The surface this nanobody covers has two parts: a stretch of beta sheet with exposed backbone and aromatic side chains, and a neighbouring helical patch that mixes nonpolar and charged residues. It belongs to a Nudix hydrolase domain-containing protein from Cellvibrionales.

Target sequence: MKNLSTKHYKTARCILYAEDKFLLAIHHHAKAKSKGKWGLPGGRTESGEHLEDTVRRELTEELKIHVGDLHKIGDYPHNDRWHRIYGAECHGQIQSFDRKELQEIAWYSLDQVFGLHESHQLHAGWEYAAMCEFERILNPVELI

Starting nanobody: EVQLVESGGGLVQAGGSLRLSCVASGISSWDGILAWYRQPPGNERDWVATIYNSLTAYADSVKGRFTVSRDNAKNTLYLQMNSLEPEDTATYYCWDLNRDIWGQGTLVTVSS

Structure prediction before any mutation:
Amino acid sequence: MKNLSTKHYKTARCILYAEDKFLLAIHHHAKAKSKGKWGLPGGRTESGEHLEDTVRRELTEELKIHVGDLHKIGDYPHNDRWHRIYGAECHGQIQSFDRKELQEIAWYSLDQVFGLHESHQLHAGWEYAAMCEFERILNPVELI
Amino acid sequence: EVQLVESGGGLVQAGGSLRLSCVASGISSWDGILAWYRQPPGNERDWVATIYNSLTAYADSVKGRFTVSRDNAKNTLYLQMNSLEPEDTATYYCWDLNRDIWGQGTLVTVSS
């Protein structure tokens, strides 16, 4: 029996974009089926915290960065939780990351992320589609 | 090939209601994560609602007024829109997130 709605905390995660690439990370504490898979930086909300503040705090903690505007992508389900997904442009280089939280980080082009998607190496499975939507937001040329 | 087709848009007075439909063709069982988005004229596409099985999530601007649902027997996704406001004017799109397939959109115009 699954319950994704009433008693579960929300998680906030961020698609970071720079120079036609997207940041992915491997978190140390992933469940067995997601162990070693690439996912988005972010984490669980703390009591009384707004979702945007959650993602800004997690980016500071995990990646030592600050971002400007957050673009709301949507709420997507994974592991019995709703995940609020934001997108942000990353204007500086990531100089270091918290090795207690993250095993690895890497910048991937959208084509490379698709390769990870097709080989089942993405943590939640919707990361590629969410990145496609963020890219459409950043480049809003109509394709009629 | 899988195609999504939205319908049910039109002109409606503020305070009115519309029901949008999105029918998937070329597939025998339409499952996974489905969503509604909208693009107001001259603006960015905005997330409206997500449905996964029977579970739903909504943007704050539509919560309590819009209801997303699905009919698995008809491979159809629905958006019931109540208490419409002029700010709801947009082209509404359905999205199959797992396949990254979008419909062509259906225009909703809410007049005051």

All structures and changes in binding described here are computed, with none measured. Residues are numbered sequentially along each chain, without an antibody numbering scheme. Every mutation is in the binder, and each mutant is built from and compared with the template, the best design so far.

## Mutant 1

T56 in CDR2 only grazes the target's W82. What does T56->V do?

The modelled interface improves greatly, and this mutant becomes the template. V56 makes a backbone hydrogen bond with the target's N3. Valine's side chain cannot form that bond, so replacing a hydroxyl with a methyl may help indirectly, by changing how the loop sits.

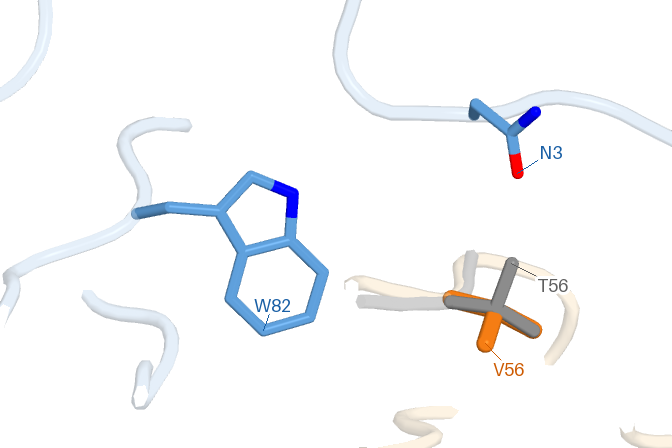
T56->V near target N3 and W82, with the old side chain gray, the new one orange and target residues blue. Here and below, any dashes link polar atoms that lie close in one sampled model; a bond that most other predictions lack is treated as absent in the text.

## Mutant 2

L97 in CDR3 nestles against the target's Y76, W126 and A129. How does L97->Y fare?

It scores far below the template and is dropped. No reliable binding position emerges, so its contacts are unknown. Tyrosine's long, rigid side chain may not fit where leucine does.

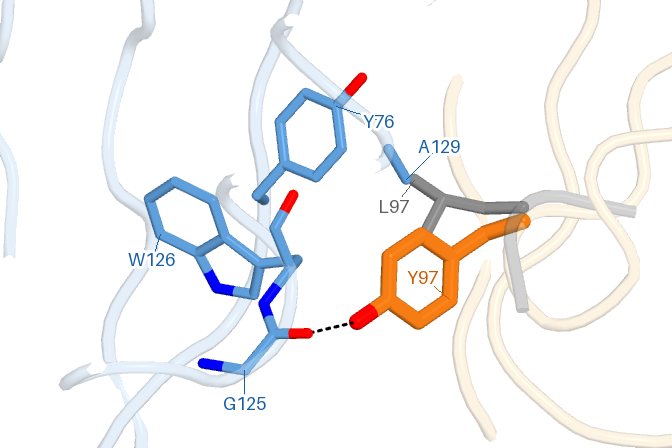
L97->Y with target Y76, G125, W126 and A129.

## Mutant 3

L97->V shortens the same leucine, which touches the target's Y76, W126 and A129. What follows?

This mutant is expected to be a weaker binder, so leucine stays. V97 reaches only Y76. The binder's W95 now touches Y76 too, but that apparently does not make up for the lost packing against the helical patch.

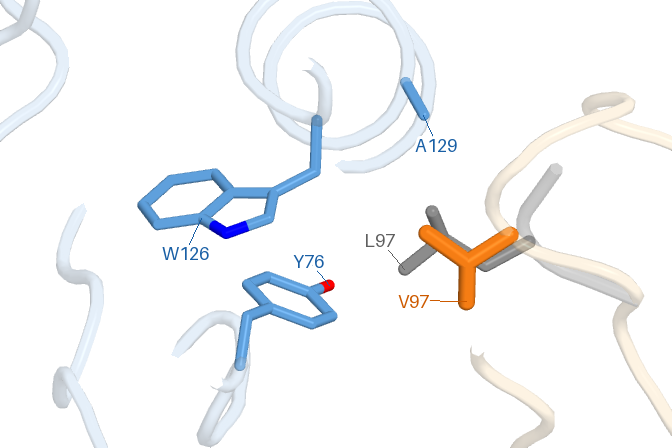
L97->V with target Y76, W126 and A129.

## Mutant 4

In CDR3, L97 meets the target's Y76, W126 and A129, while D100 forms a salt bridge with the target's R136. What comes of L97->Y/D100->W?

The modelled interface deteriorates sharply, and the template stands. The binder cannot be placed with confidence. Tyrosine alone already has this effect, so little can be learned about the tryptophan.

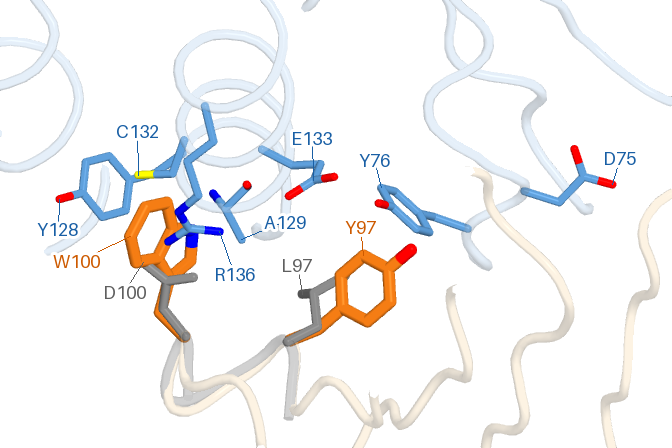
L97->Y/D100->W laid onto the template's pose, near target Y76, Y128, A129 and R136.

## Mutant 5

T50 in CDR2 hydrogen-bonds to the backbone of the target's D75 and rests against its W82. L97 contacts the target's Y76, W126 and A129. How does T50->S/L97->A compare?

It scores far below the template, with no dependable pose, and is set aside. Both mutations remove nonpolar surface, which probably costs packing, but their shares cannot be separated.

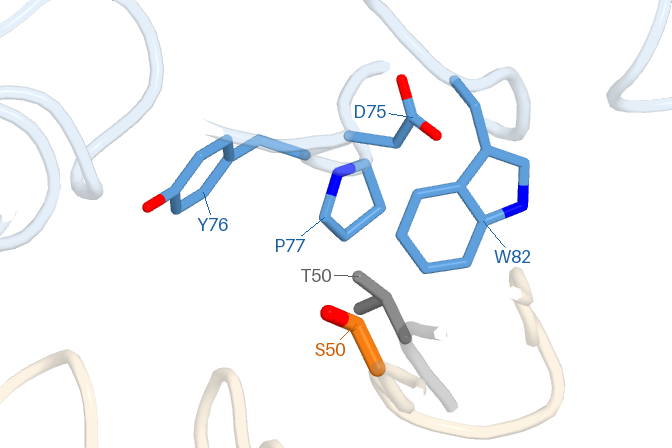
T50->S with target D75, Y76, P77 and W82.

## Mutant 6

T50->D replaces the threonine that lies against the target's D75 backbone and W82. What is the effect?

A much weaker binder is expected, and T50 stays. The model finds no convincing arrangement for the complex. A carboxylate here would plausibly repel D75 and be costly to bury beside tryptophan.

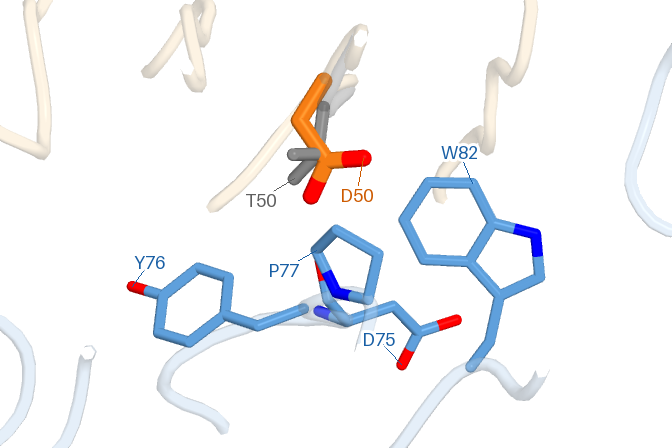
T50->D laid onto the template's pose, near target D75, Y76, P77 and W82.

## Mutant 7

W95 in CDR3 touches the target's A129, and L97 touches that residue along with Y76 and W126. Where does W95->K/L97->W land?

It scores far below the template, and neither mutation is kept. The pose is uncertain. Lysine might pair with the target's E133, but it also brings charge to a nonpolar contact, while tryptophan may crowd position 97. Either could be responsible.

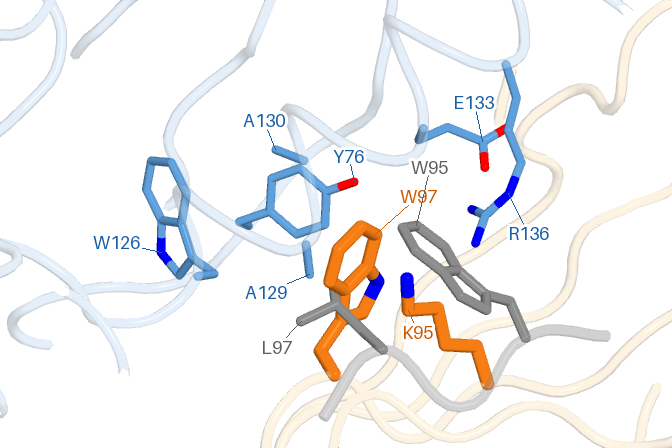
W95->K/L97->W near target Y76, W126, A129 and E133.

## Mutant 8

I33 in CDR1 leans on the target's P77, and T50 meets the target's D75 backbone and W82. What happens with I33->V/T50->S?

The modelled interface deteriorates badly, leaving the template in place. No trustworthy pose remains, although each side chain loses just one carbon. Close packing over the sheet may matter, but neither mutation is tested alone.

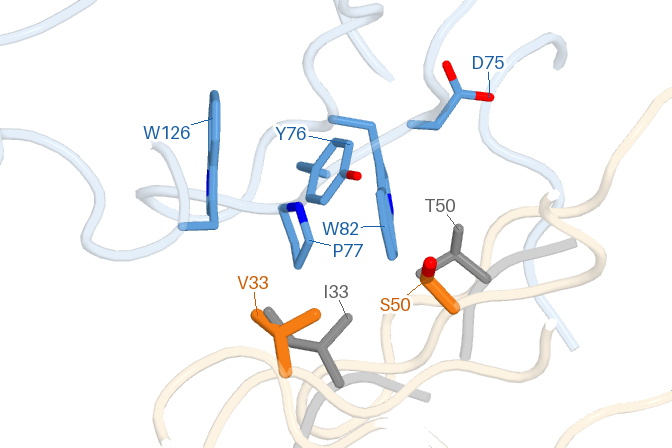
I33->V/T50->S near target D75, P77 and W82.

## Mutant 9

W95->M puts a flexible chain in place of the ring that touches the target's A129. How does it fare?

This mutant is expected to be a far weaker binder and is discarded. Its placement is unresolved. The broad ring may support the shape of CDR3 in a way that its modest contact with the target does not reveal.

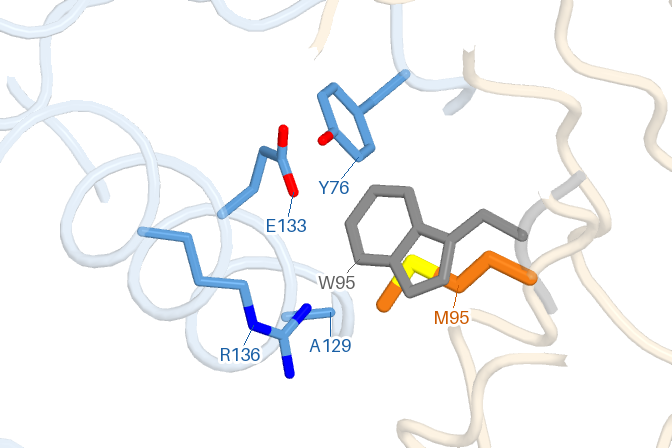
W95->M with target Y76, A129, E133 and R136.

## Mutant 10

V56 has a backbone hydrogen bond with the target's N3. What does V56->Y bring?

The mutant scores far below the template, so valine remains. Y56 lies against N3 and makes a backbone hydrogen bond with the target's S5, while the binder's W95 gains contact with the target's Y76. These contacts do not explain the drop.

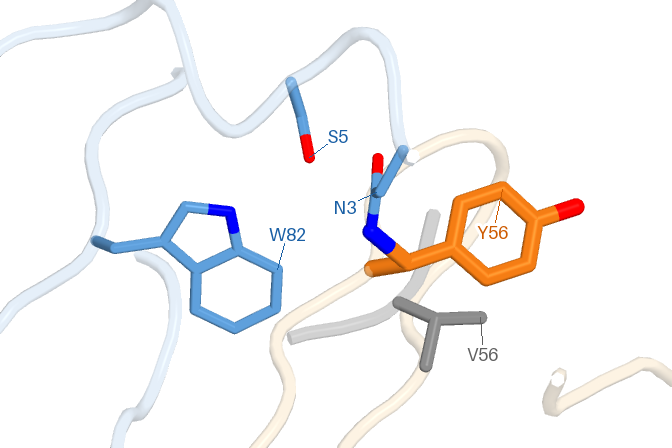
V56->Y with target N3, S5 and W82.

## Mutant 11

L97->R exchanges the leucine among the target's Y76, W126 and A129 for a positively charged residue. What results?

The modelled interface deteriorates severely, and the template is unchanged. There is no reliable pose to inspect, but arginine is probably too long and too costly to strip of water at this nonpolar site.

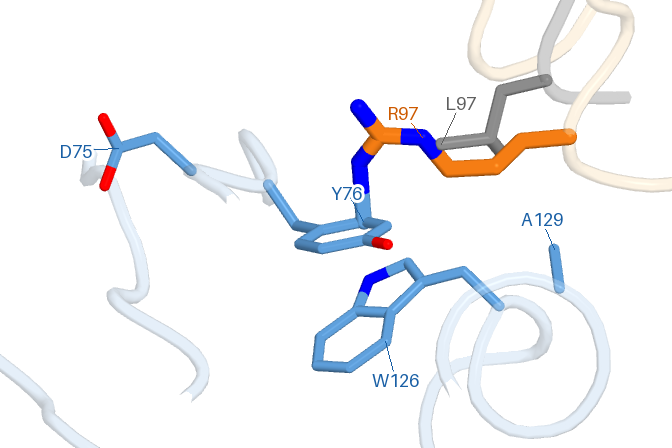
L97->R with target D75, Y76, W126 and A129.

## Mutant 12

In the template's CDR2, L55 touches the target's N3 and L4, and A57 touches the target's D75 and W82. How does L55->M/A57->S compare?

It is expected to be a stronger binder and becomes the template. M55 settles against the target's D80 and W82. S57 keeps alanine's contacts and adds a hydrogen bond to D75, and the binder's W95 picks up the target's Y76. A small hydroxyl suits a neighbouring aspartate, though this pair alone cannot show which mutation helps.

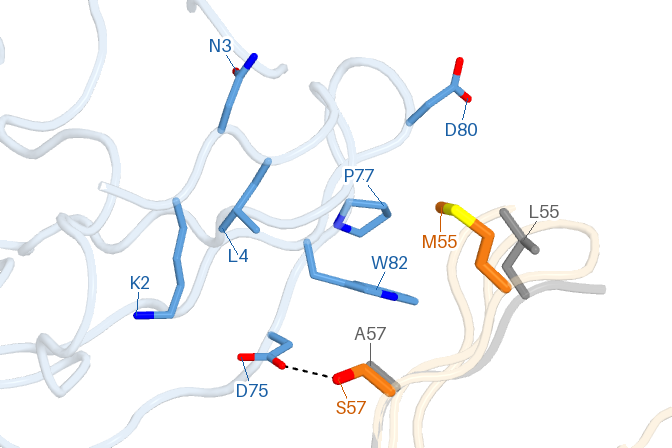
L55->M/A57->S near target N3, L4, D75, D80 and W82.

## Mutant 13

S57 hydrogen-bonds to the target's D75 and touches both D75 and W82. What does S57->A do while M55 stays?

The result scores far below the template, so serine is retained. A57 still touches both residues, and M55 gains the target's R81, but the hydrogen bond is gone. This isolates the serine hydroxyl and suggests that its bond matters considerably.

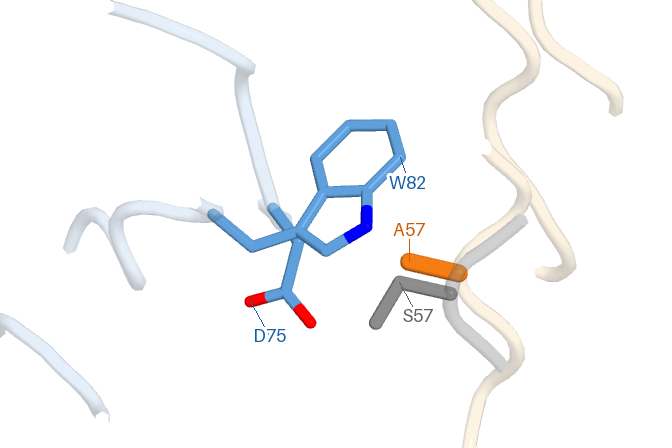
S57->A with target D75 and W82.

## Mutant 14

V56 now merely brushes the target's W82, while S57 touches W82 and bonds to the target's D75. What comes of V56->I/S57->N?

It scores about level with the template, which is kept. I56 also just brushes W82, and N57 preserves the hydrogen bond and the W82 contact. M55 gains the target's P77 and R81, while the binder's Y37 loses its packing against the target's E133. Asparagine appears able to stand in as the partner for D75.

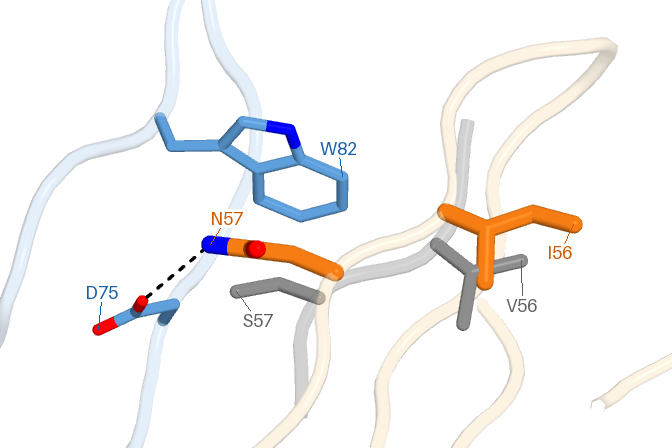
V56->I/S57->N with target D75 and W82.

## Mutant 15

L97 sits against the target's Y76, W126 and A129, and D100 pairs with the target's R136. What is the effect of L97->I/D100->L?

The modelled interface improves, and both mutations are carried forward. I97 touches only Y76, while L100 gives up the salt bridge and covers the target's Y128 and A129. The binder's R45 gains packing against the target's E133 and R136, whereas its W95 loses Y76 and A129 and its W102 loses E133.

Valine at 97 also reaches only Y76 and scores below its template, so leucine at 100 may be compensating with new nonpolar contact on the helix. Neither mutation is isolated, however.

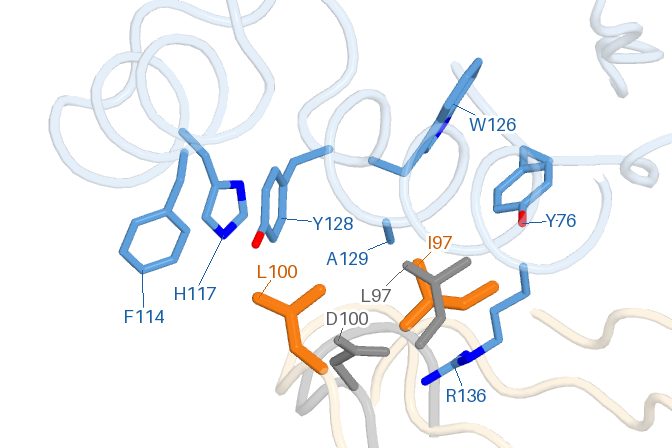
L97->I/D100->L near target Y76, W126, Y128, A129 and R136.

## What the target favors

The best design is mutant 15, which carries L55->M/T56->V/A57->S/L97->I/D100->L. It is expected to be a much stronger binder than the starting nanobody, and its interface is predicted with confidence.

Final sequence: EVQLVESGGGLVQAGGSLRLSCVASGISSWDGILAWYRQPPGNERDWVATIYNSMVSYADSVKGRFTVSRDNAKNTLYLQMNSLEPEDTATYYCWDINRLIWGQGTLVTVSS

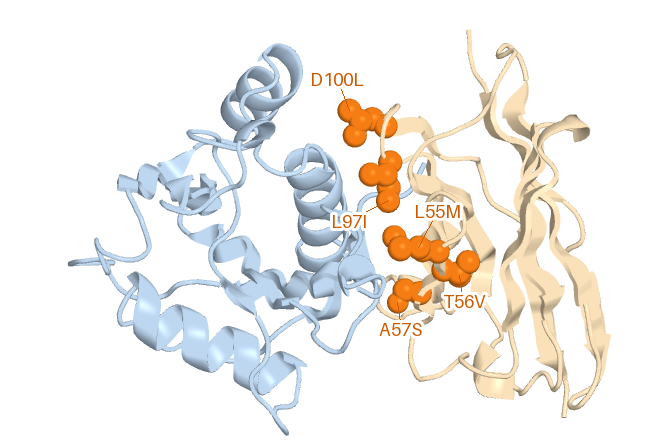
The whole final complex, with the target pale blue, the binder pale orange and side chains that differ from the start as orange spheres.

Over the sheet, the predictions favor hydrogen bonds surrounded by close packing. The binder's framework Y37 bonds to the target's Y76 and I73 backbone, and its W47 covers the target's I73 to D75. Binder I33 and Y52 meet the target's P77. Threonine is favored at binder position 50, and a compact hydrogen-bond donor for D75, serine or perhaps asparagine, at 57. Methionine fits at 55 alongside that donor, and 56 prefers a branched nonpolar residue such as valine.

Toward the helices, the predictions favor medium aliphatic residues together at binder positions 97 and 100, covering the target's Y76, Y128 and A129, with tryptophan retained at 95. They argue against aromatic or charged residues at 97, shortening 97 on its own, aspartate at 50, tyrosine at 56, alanine at 57 beside M55, and trimming 33 and 50 together.